# Fitting a minibinder to a helix of RpfC

The surface covered by this binder is mostly one face of a helix, where a phenylalanine and several isoleucines lie between a glutamate and an arginine. It belongs to the sensory/regulatory protein RpfC from Bacteroidota, and the sequence used may represent a single domain.

Target sequence: MKATTPARLKRVLLIDDNEIDNFINERIITSTNFSEECTVKTSADAAVDYLKGVGSNTEVLPQLIFLDLNMPGKDGFAFLEIFNTLEKGIRDFCRVVVLSSSISPEDINRASAHPNVIKYLNKPLAEKYLEAIEL

Starting design, a minibinder of 94 residues: SKKEKQDKAFEQFLKDLAELKKEKDAKKIKEKLFEVGKSLFTYQRLDAGEEEPDEKKAEKAGKRMVKMLEKYQKKYGKKKATPKKVLSAHFENQ

This is the structural model for those sequences.
Amino acid sequence: MKATTPARLKRVLLIDDNEIDNFINERIITSTNFSEECTVKTSADAAVDYLKGVGSNTEVLPQLIFLDLNMPGKDGFAFLEIFNTLEKGIRDFCRVVVLSSSISPEDINRASAHPNVIKYLNKPLAEKYLEAIEL
Amino acid sequence: SKKEKQDKAFEQFLKDLAELKKEKDAKKIKEKLFEVGKSLFTYQRLDAGEEEPDEKKAEKAGKRMVKMLEKYQKKYGKKKATPKKVLSAHFENQ
Repeated sequence: MKATTPARLKRVLLIDDNEIDNFINERIITSTNFSEECTVKTSADAAVDYLKGVGSNTEVLPQLIFLDLNMPGKDGFAFLEIFNTLEKGIRDFCRVVVLSSSISPEDINRASAHPNVIKYLNKPLAEKYLEAIEL
Repeated sequence: SKKEKQDKAFEQFLKDLAELKKEKDAKKIKEKLFEVGKSLFTYQRLDAGEEEPDEKKAEKAGKRMVKMLEKYQKKYGKKKATPKKVLSAHFENQ
């Protein structure tokens, strides 16, 4: 079998309760060869459990987390607060890109203030947005 | 090419979905949901390796989505029975 160009990243985590957006964004992530693996969690709690289960194992941790702000129950801001309580290995390795339909300056400023948030993007994801992410 | 067909079908699905999201008229919502069901079916068959997805089956998929919306509206009322819920249910069954 012919060798393919390696994906830019090994693992990403997509956190969004909207299954339609997940379908779209996962397709864009894989079709642009941005990441080899894309794990999808549909709630903040499920995402936290996943990260805790991995712990500080950087061979399995996602390098990048795409985070929706608007989720029922614990929203994306609640996820970021809980993320701050996770063990240091997780916090030092994982970076966050917010991927939201909100254009509110308040949401943008609040999310961007978080030290792990490296970018705020509007849905839907696009190849040019992925090209602009620097790690 | 295979990738070009898949990309085109995905782009058509995204276009149809965007039109549905903008729509406020109840009759037109059903028409646009039908188109989303068709284009999503076509994309999913191409993604699964099918070379020429069956257009009549795509029409059936579109009709099933509209029928499901109508069922939800009868049971739960129009405010709770949205196209988003129908599409979410479709993906849960994947």

The interfaces described here are generated by a model, and their effects on binding are computed rather than measured.

At the start, binder helix 1 sets F10, F13 and L14 against the patch formed by target F23, I24 and R27, while binder D7 forms a salt bridge with that arginine. Helix 2 contributes L40 and Y43, and helix 4 brings L87, F91 and E92 to the area around target E19 and I20. Each step makes one or more swaps in the best design so far, called the baseline, and is compared with it.

## Helices 1 and 2 around target F23 and R27

The first step, F10→R, gives a predicted loss. The original phenylalanine rests against target F23, I24 and R27, whereas the arginine variant cannot be placed reliably on the target. A positive charge probably suits neither the nonpolar patch nor the neighboring arginine. The starting design remains the baseline.

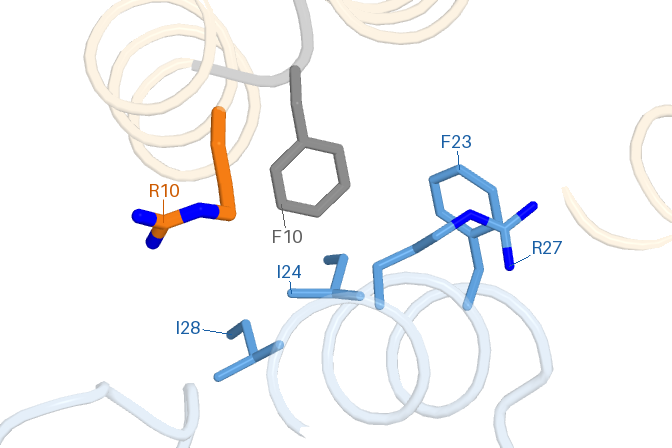
Binder F10→R with the old side chain in gray, the new one in orange, and target F23, I24, R27 and I28 in blue. Only one of the repeated predictions is pictured each time, with dashes for its possible hydrogen bonds; the description keeps to bonds found in a majority of the models.

With F10→T, predicted binding is also weaker, and the binder's position is again uncertain. Threonine is uncharged, so charge alone cannot explain both results. The shared problem is more likely the removal of a broad hydrophobic ring, and F10 stays.

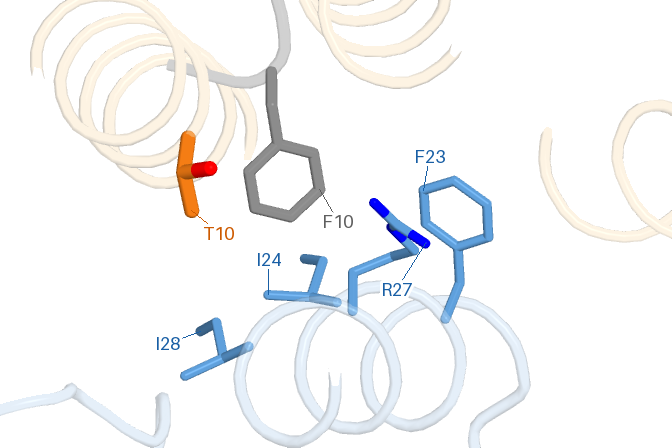
Binder F10→T beside target F23, I24, R27 and I28.

The swap Q6→Y is computed to be unfavorable. Glutamine only grazes target R27, and the tyrosine variant yields no dependable arrangement to inspect. So faint a starting contact does not explain the loss.

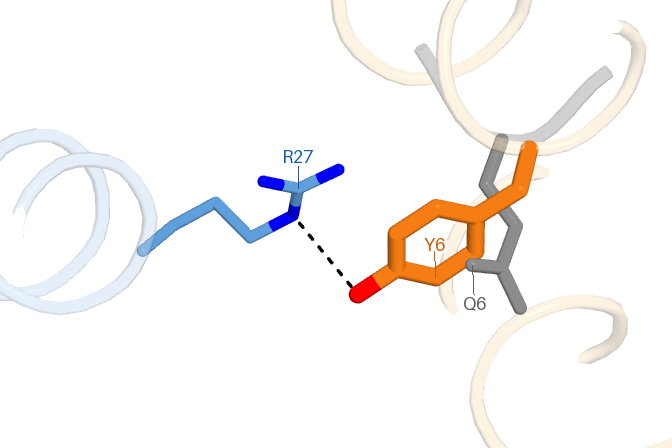
Binder Q6→Y near target R27.

On helix 2, L40→D makes the design less likely to bind, by the model. Leucine lies against target F23, but with aspartate the model settles on no clear binding mode. Burying a carboxylate against an aromatic ring would strip away its water without supplying a polar partner, which may be the cost here.

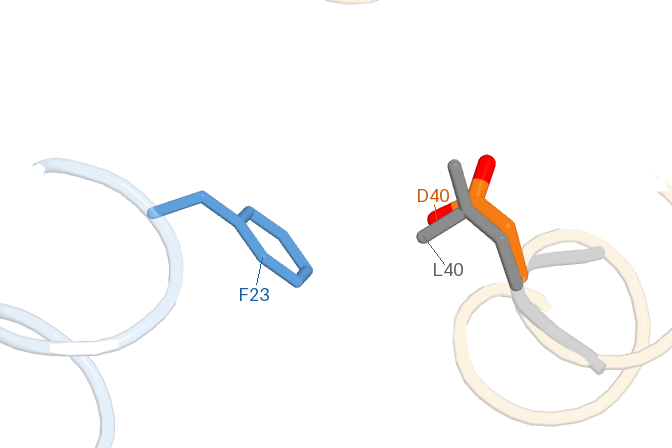
Binder L40→D with target F23, the variant superimposed on the earlier design's pose.

## Helix 4 and the area around target E19

Making Q44→L and S88→Y together brings a predicted loss. In the baseline, binder Q44 brushes target F23 and binder S88 brushes target E19. The variant's placement is too uncertain to interpret, and either swap could be responsible. Both are dropped.

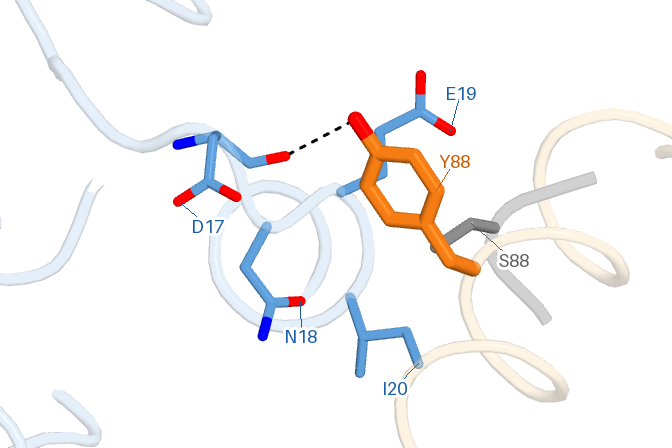
Binder S88→Y with target D17, N18, E19 and I20.

The next step, F91→L, is a predicted gain. Leucine sits against target E19, I20 and F23, just as phenylalanine does, so a change of partners is not the explanation. The smaller side chain may simply fit this space more comfortably while remaining hydrophobic. The L91 design becomes the baseline.

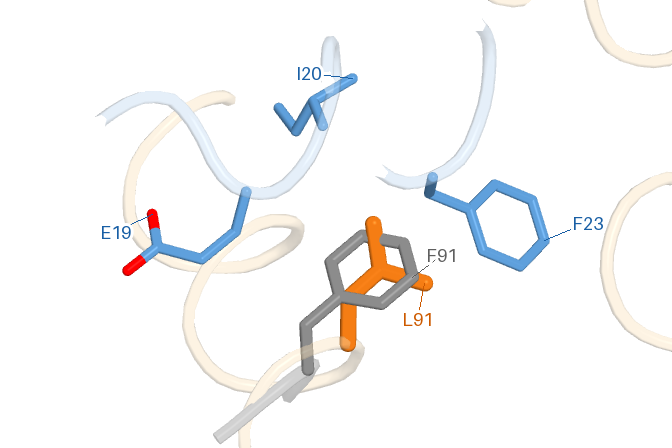
Binder F91→L among target E19, I20 and F23.

Combining L14→M with S88→H is computed to be unfavorable. Methionine keeps leucine's contact with target I24. Where serine only skims target E19 and I20, histidine presses against target N18 and E19 and hydrogen-bonds to the E19 backbone. Binder E92 also ceases to sit close to that glutamate's like charge. These changes look helpful and leave the loss unexplained, a reminder that added contacts need not improve a design. Neither swap is kept.

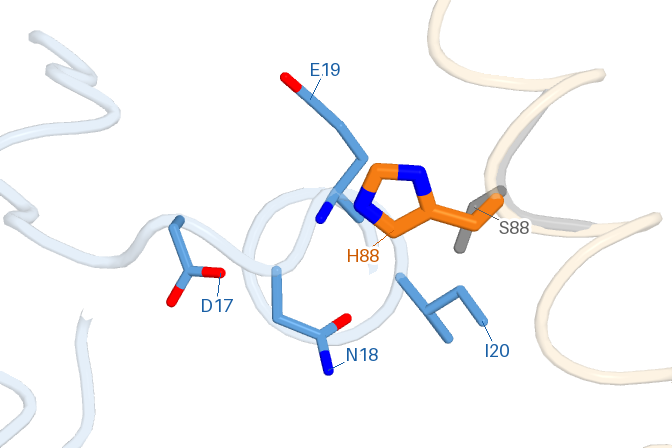
Binder S88→H with target D17, N18, E19 and I20.

After E92→K, predicted binding is stronger. The binder's glutamate holds a negative charge near target E19, while lysine rests against that residue without a modelled salt bridge. Relief of repulsion is therefore the likeliest reason. K92 joins L91 in the baseline.

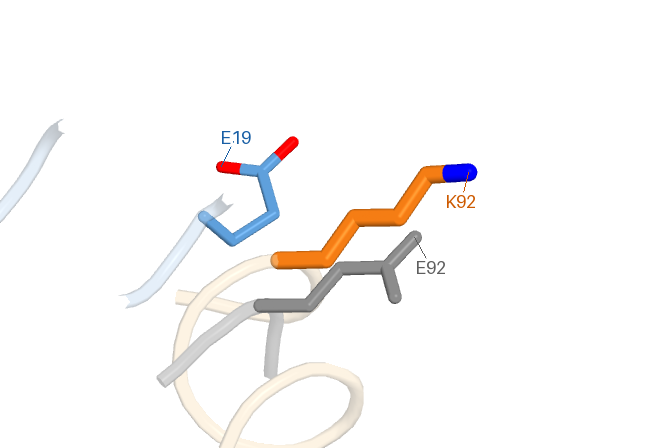
Binder E92→K next to target E19.

## The rim near target R27, E19 and F23

The swap Q6→E leaves predicted binding about the same. A glancing contact with target R27 becomes a salt bridge, but ion pairs at an interface's edge often earn little because water already solvates both partners well. The baseline keeps Q6.

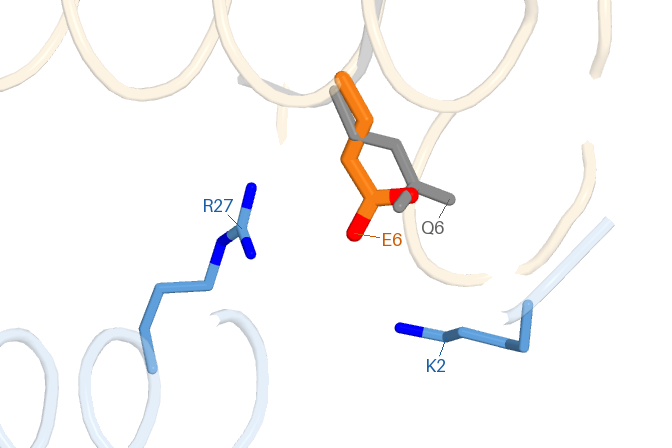
Binder Q6→E with the target's K2 and R27.

Together, Q44→E and K92→R are computed to be neutral. Binder position 44, which in this baseline leans on target F23, loses steady contact, while the new arginine forms a salt bridge with target E19. The effects may cancel, or both may be small. Neither swap is carried forward.

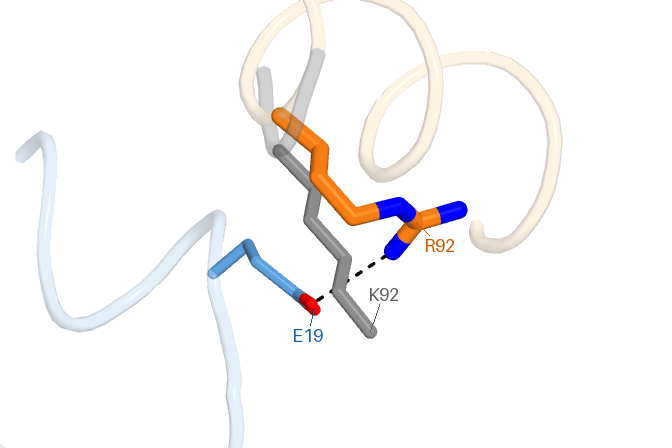
Binder K92→R next to target E19.

Q44→M on its own produces no clear predicted change. Methionine makes only marginal contact with target F23, less than glutamine does, so its greater hydrophobicity seems to go unused. Q44 stays.

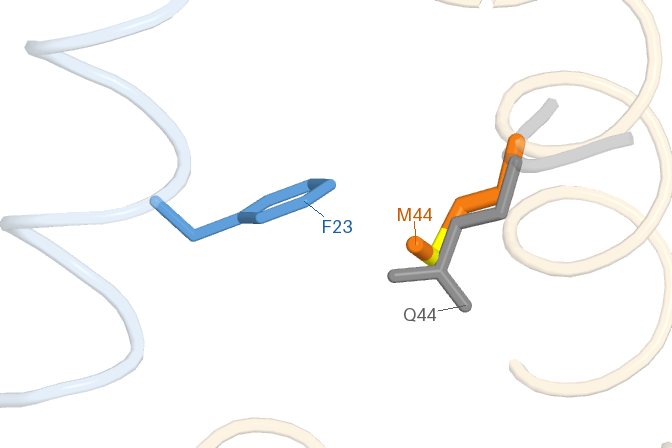
Binder Q44→M beside target F23.

With K2→L and Y43→L, the design is more likely to bind, by the model. Binder position 2 has no lasting contact with the target before or after. At position 43, leucine still lies against target F23 and R27 but gives up tyrosine's hydrogen bond to the arginine.

The surroundings shift too: target R27 trades its salt bridge with binder D7 for one with binder D47, binder F10 reaches target I28, and binder F13 regains contact with target I24. A smaller residue at 43 may let the helices settle differently, although neither swap is tested alone and the credit belongs to the pair. Both enter the baseline.

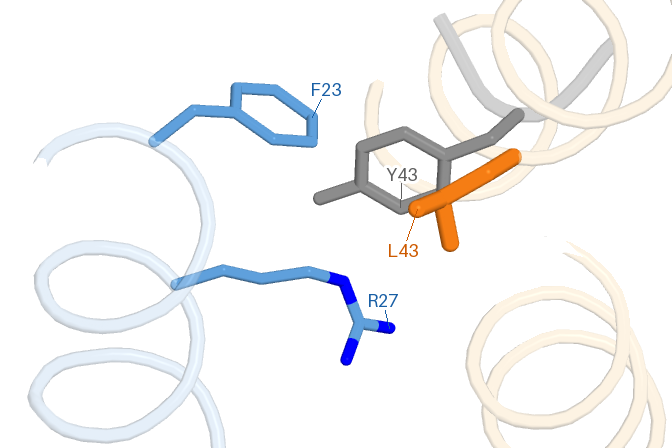
Binder Y43→L with target F23 and R27.

## Across target I20, F23 and I24

F13→P brings a large predicted loss. Phenylalanine covers target F23 and I24, and proline holds on to neither. Binder L17 now meets target I20 and I24, and binder K84 meets target I20, but these contacts evidently do not compensate. Proline also lacks the backbone hydrogen-bond donor that a helix relies on, so it may distort helix 1.

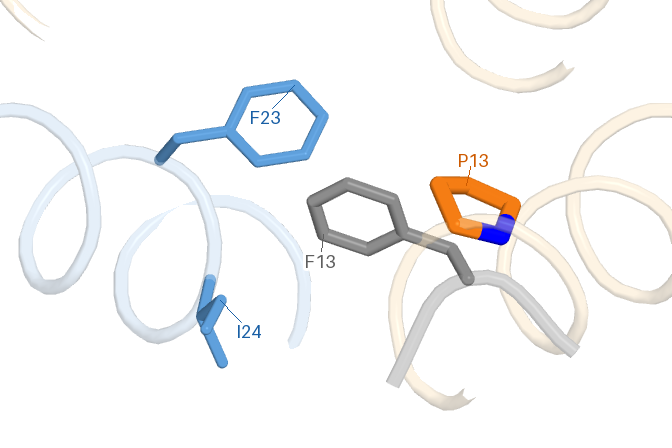
Binder F13→P with target F23 and I24.

For K84→Y, the computed effect is neutral. Lysine lightly touches target N18 and I20. Tyrosine makes fuller contact with I20, while binder L91 loses its contact with target E19. This may be an even trade, and K84 is retained.

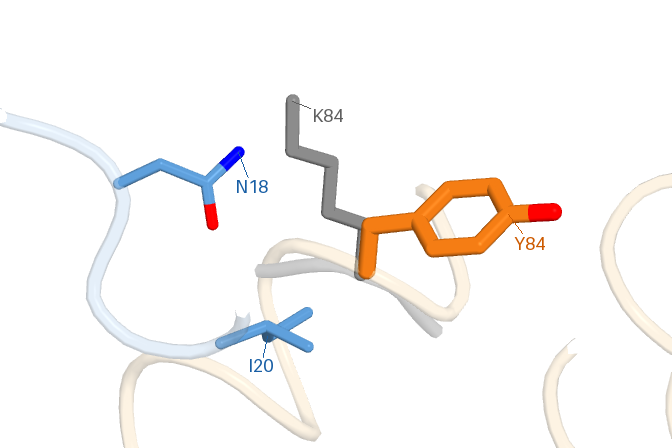
Binder K84→Y near target N18 and I20.

The Q44→I variant is about as likely to bind as the baseline, by the model. Isoleucine scarcely reaches target F23, on which glutamine rests, and binder L91 again parts from target E19. As with methionine, a more hydrophobic side chain here offers no evident benefit, so the swap is set aside.

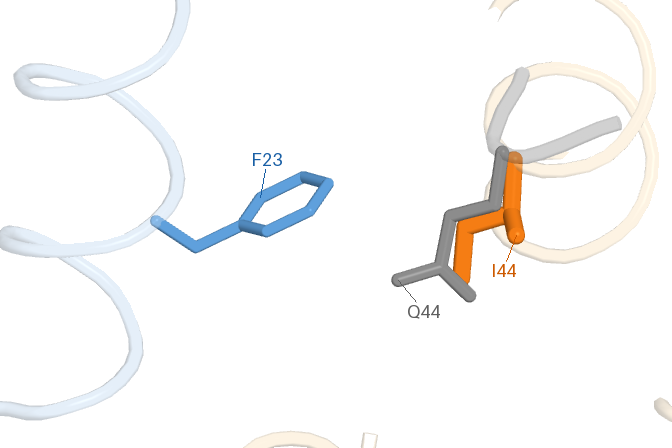
Binder Q44→I beside target F23.

Predicted binding is much weaker after L40→G. Glycine has no side chain to replace leucine's contact with target F23. Binder F13 also loses target I24, and binder L91 loses target E19. Glycine may loosen the helix, but together with the aspartate result this suggests a need for nonpolar bulk at position 40.

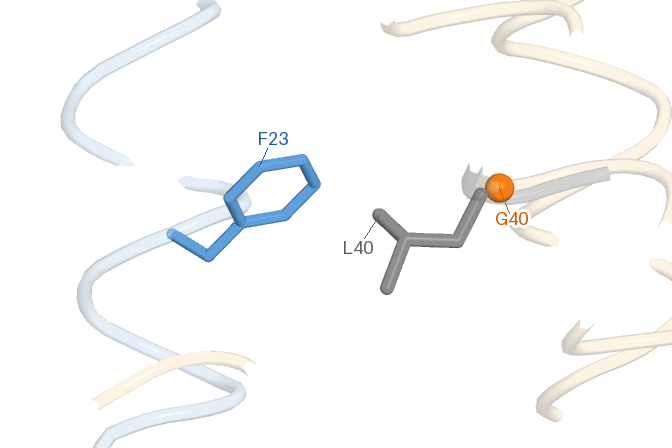
Binder L40→G beside target F23.

The swap F13→M is computed to be unfavorable. Methionine keeps the contact with target F23 but not with I24, and binder L91 loses target E19. Since methionine is hydrophobic and comfortable in helices, the results at position 13 suggest that the ring's ability to span both target residues matters. F13 stays.

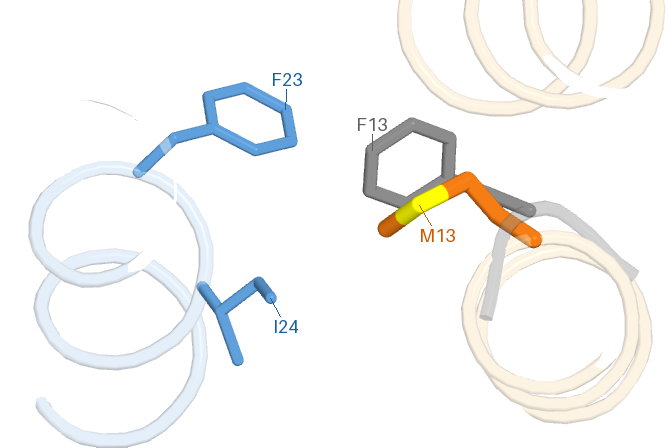
Binder F13→M with target F23 and I24.

## The interface as a whole

The best design carries K2→L, Y43→L, F91→L and E92→K. Its predicted binding is much stronger than that of the start, and its interface is modelled with confidence.

Final sequence: SLKEKQDKAFEQFLKDLAELKKEKDAKKIKEKLFEVGKSLFTLQRLDAGEEEPDEKKAEKAGKRMVKMLEKYQKKYGKKKATPKKVLSAHLKNQ

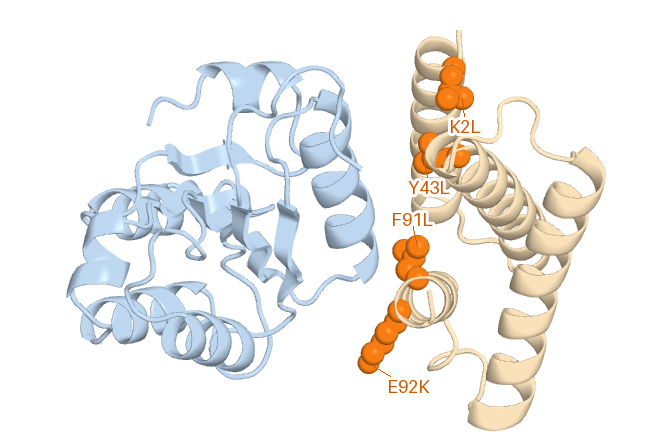
The final complex, with the target in pale blue, the binder in pale orange and side chains that differ from the start as orange spheres.

Against this target, the predictions favor a hydrophobic cover over I20, F23 and I24, carried on intact helices. On the binder, that means phenylalanines at 10 and 13 and leucines at 40 and 91, with L14 and L87 completing the cover. Leucine at 43 is favored in company with L2, in an arrangement where binder D47 pairs with target R27. Near target E19, the predictions prefer lysine to glutamate at binder position 92, although K92 is not among the final design's steady contacts.

They disfavor charged or small replacements at binder positions 10 and 40, proline or methionine at 13, and tyrosine at 6. Bulky rings at 88 are suspect, though tried only alongside other swaps. Extra salt bridges at the rim and more hydrophobic residues at 44 or 84 bring no clear predicted gain, so the modelled priorities are a close nonpolar fit around target F23 and no like charge beside target E19.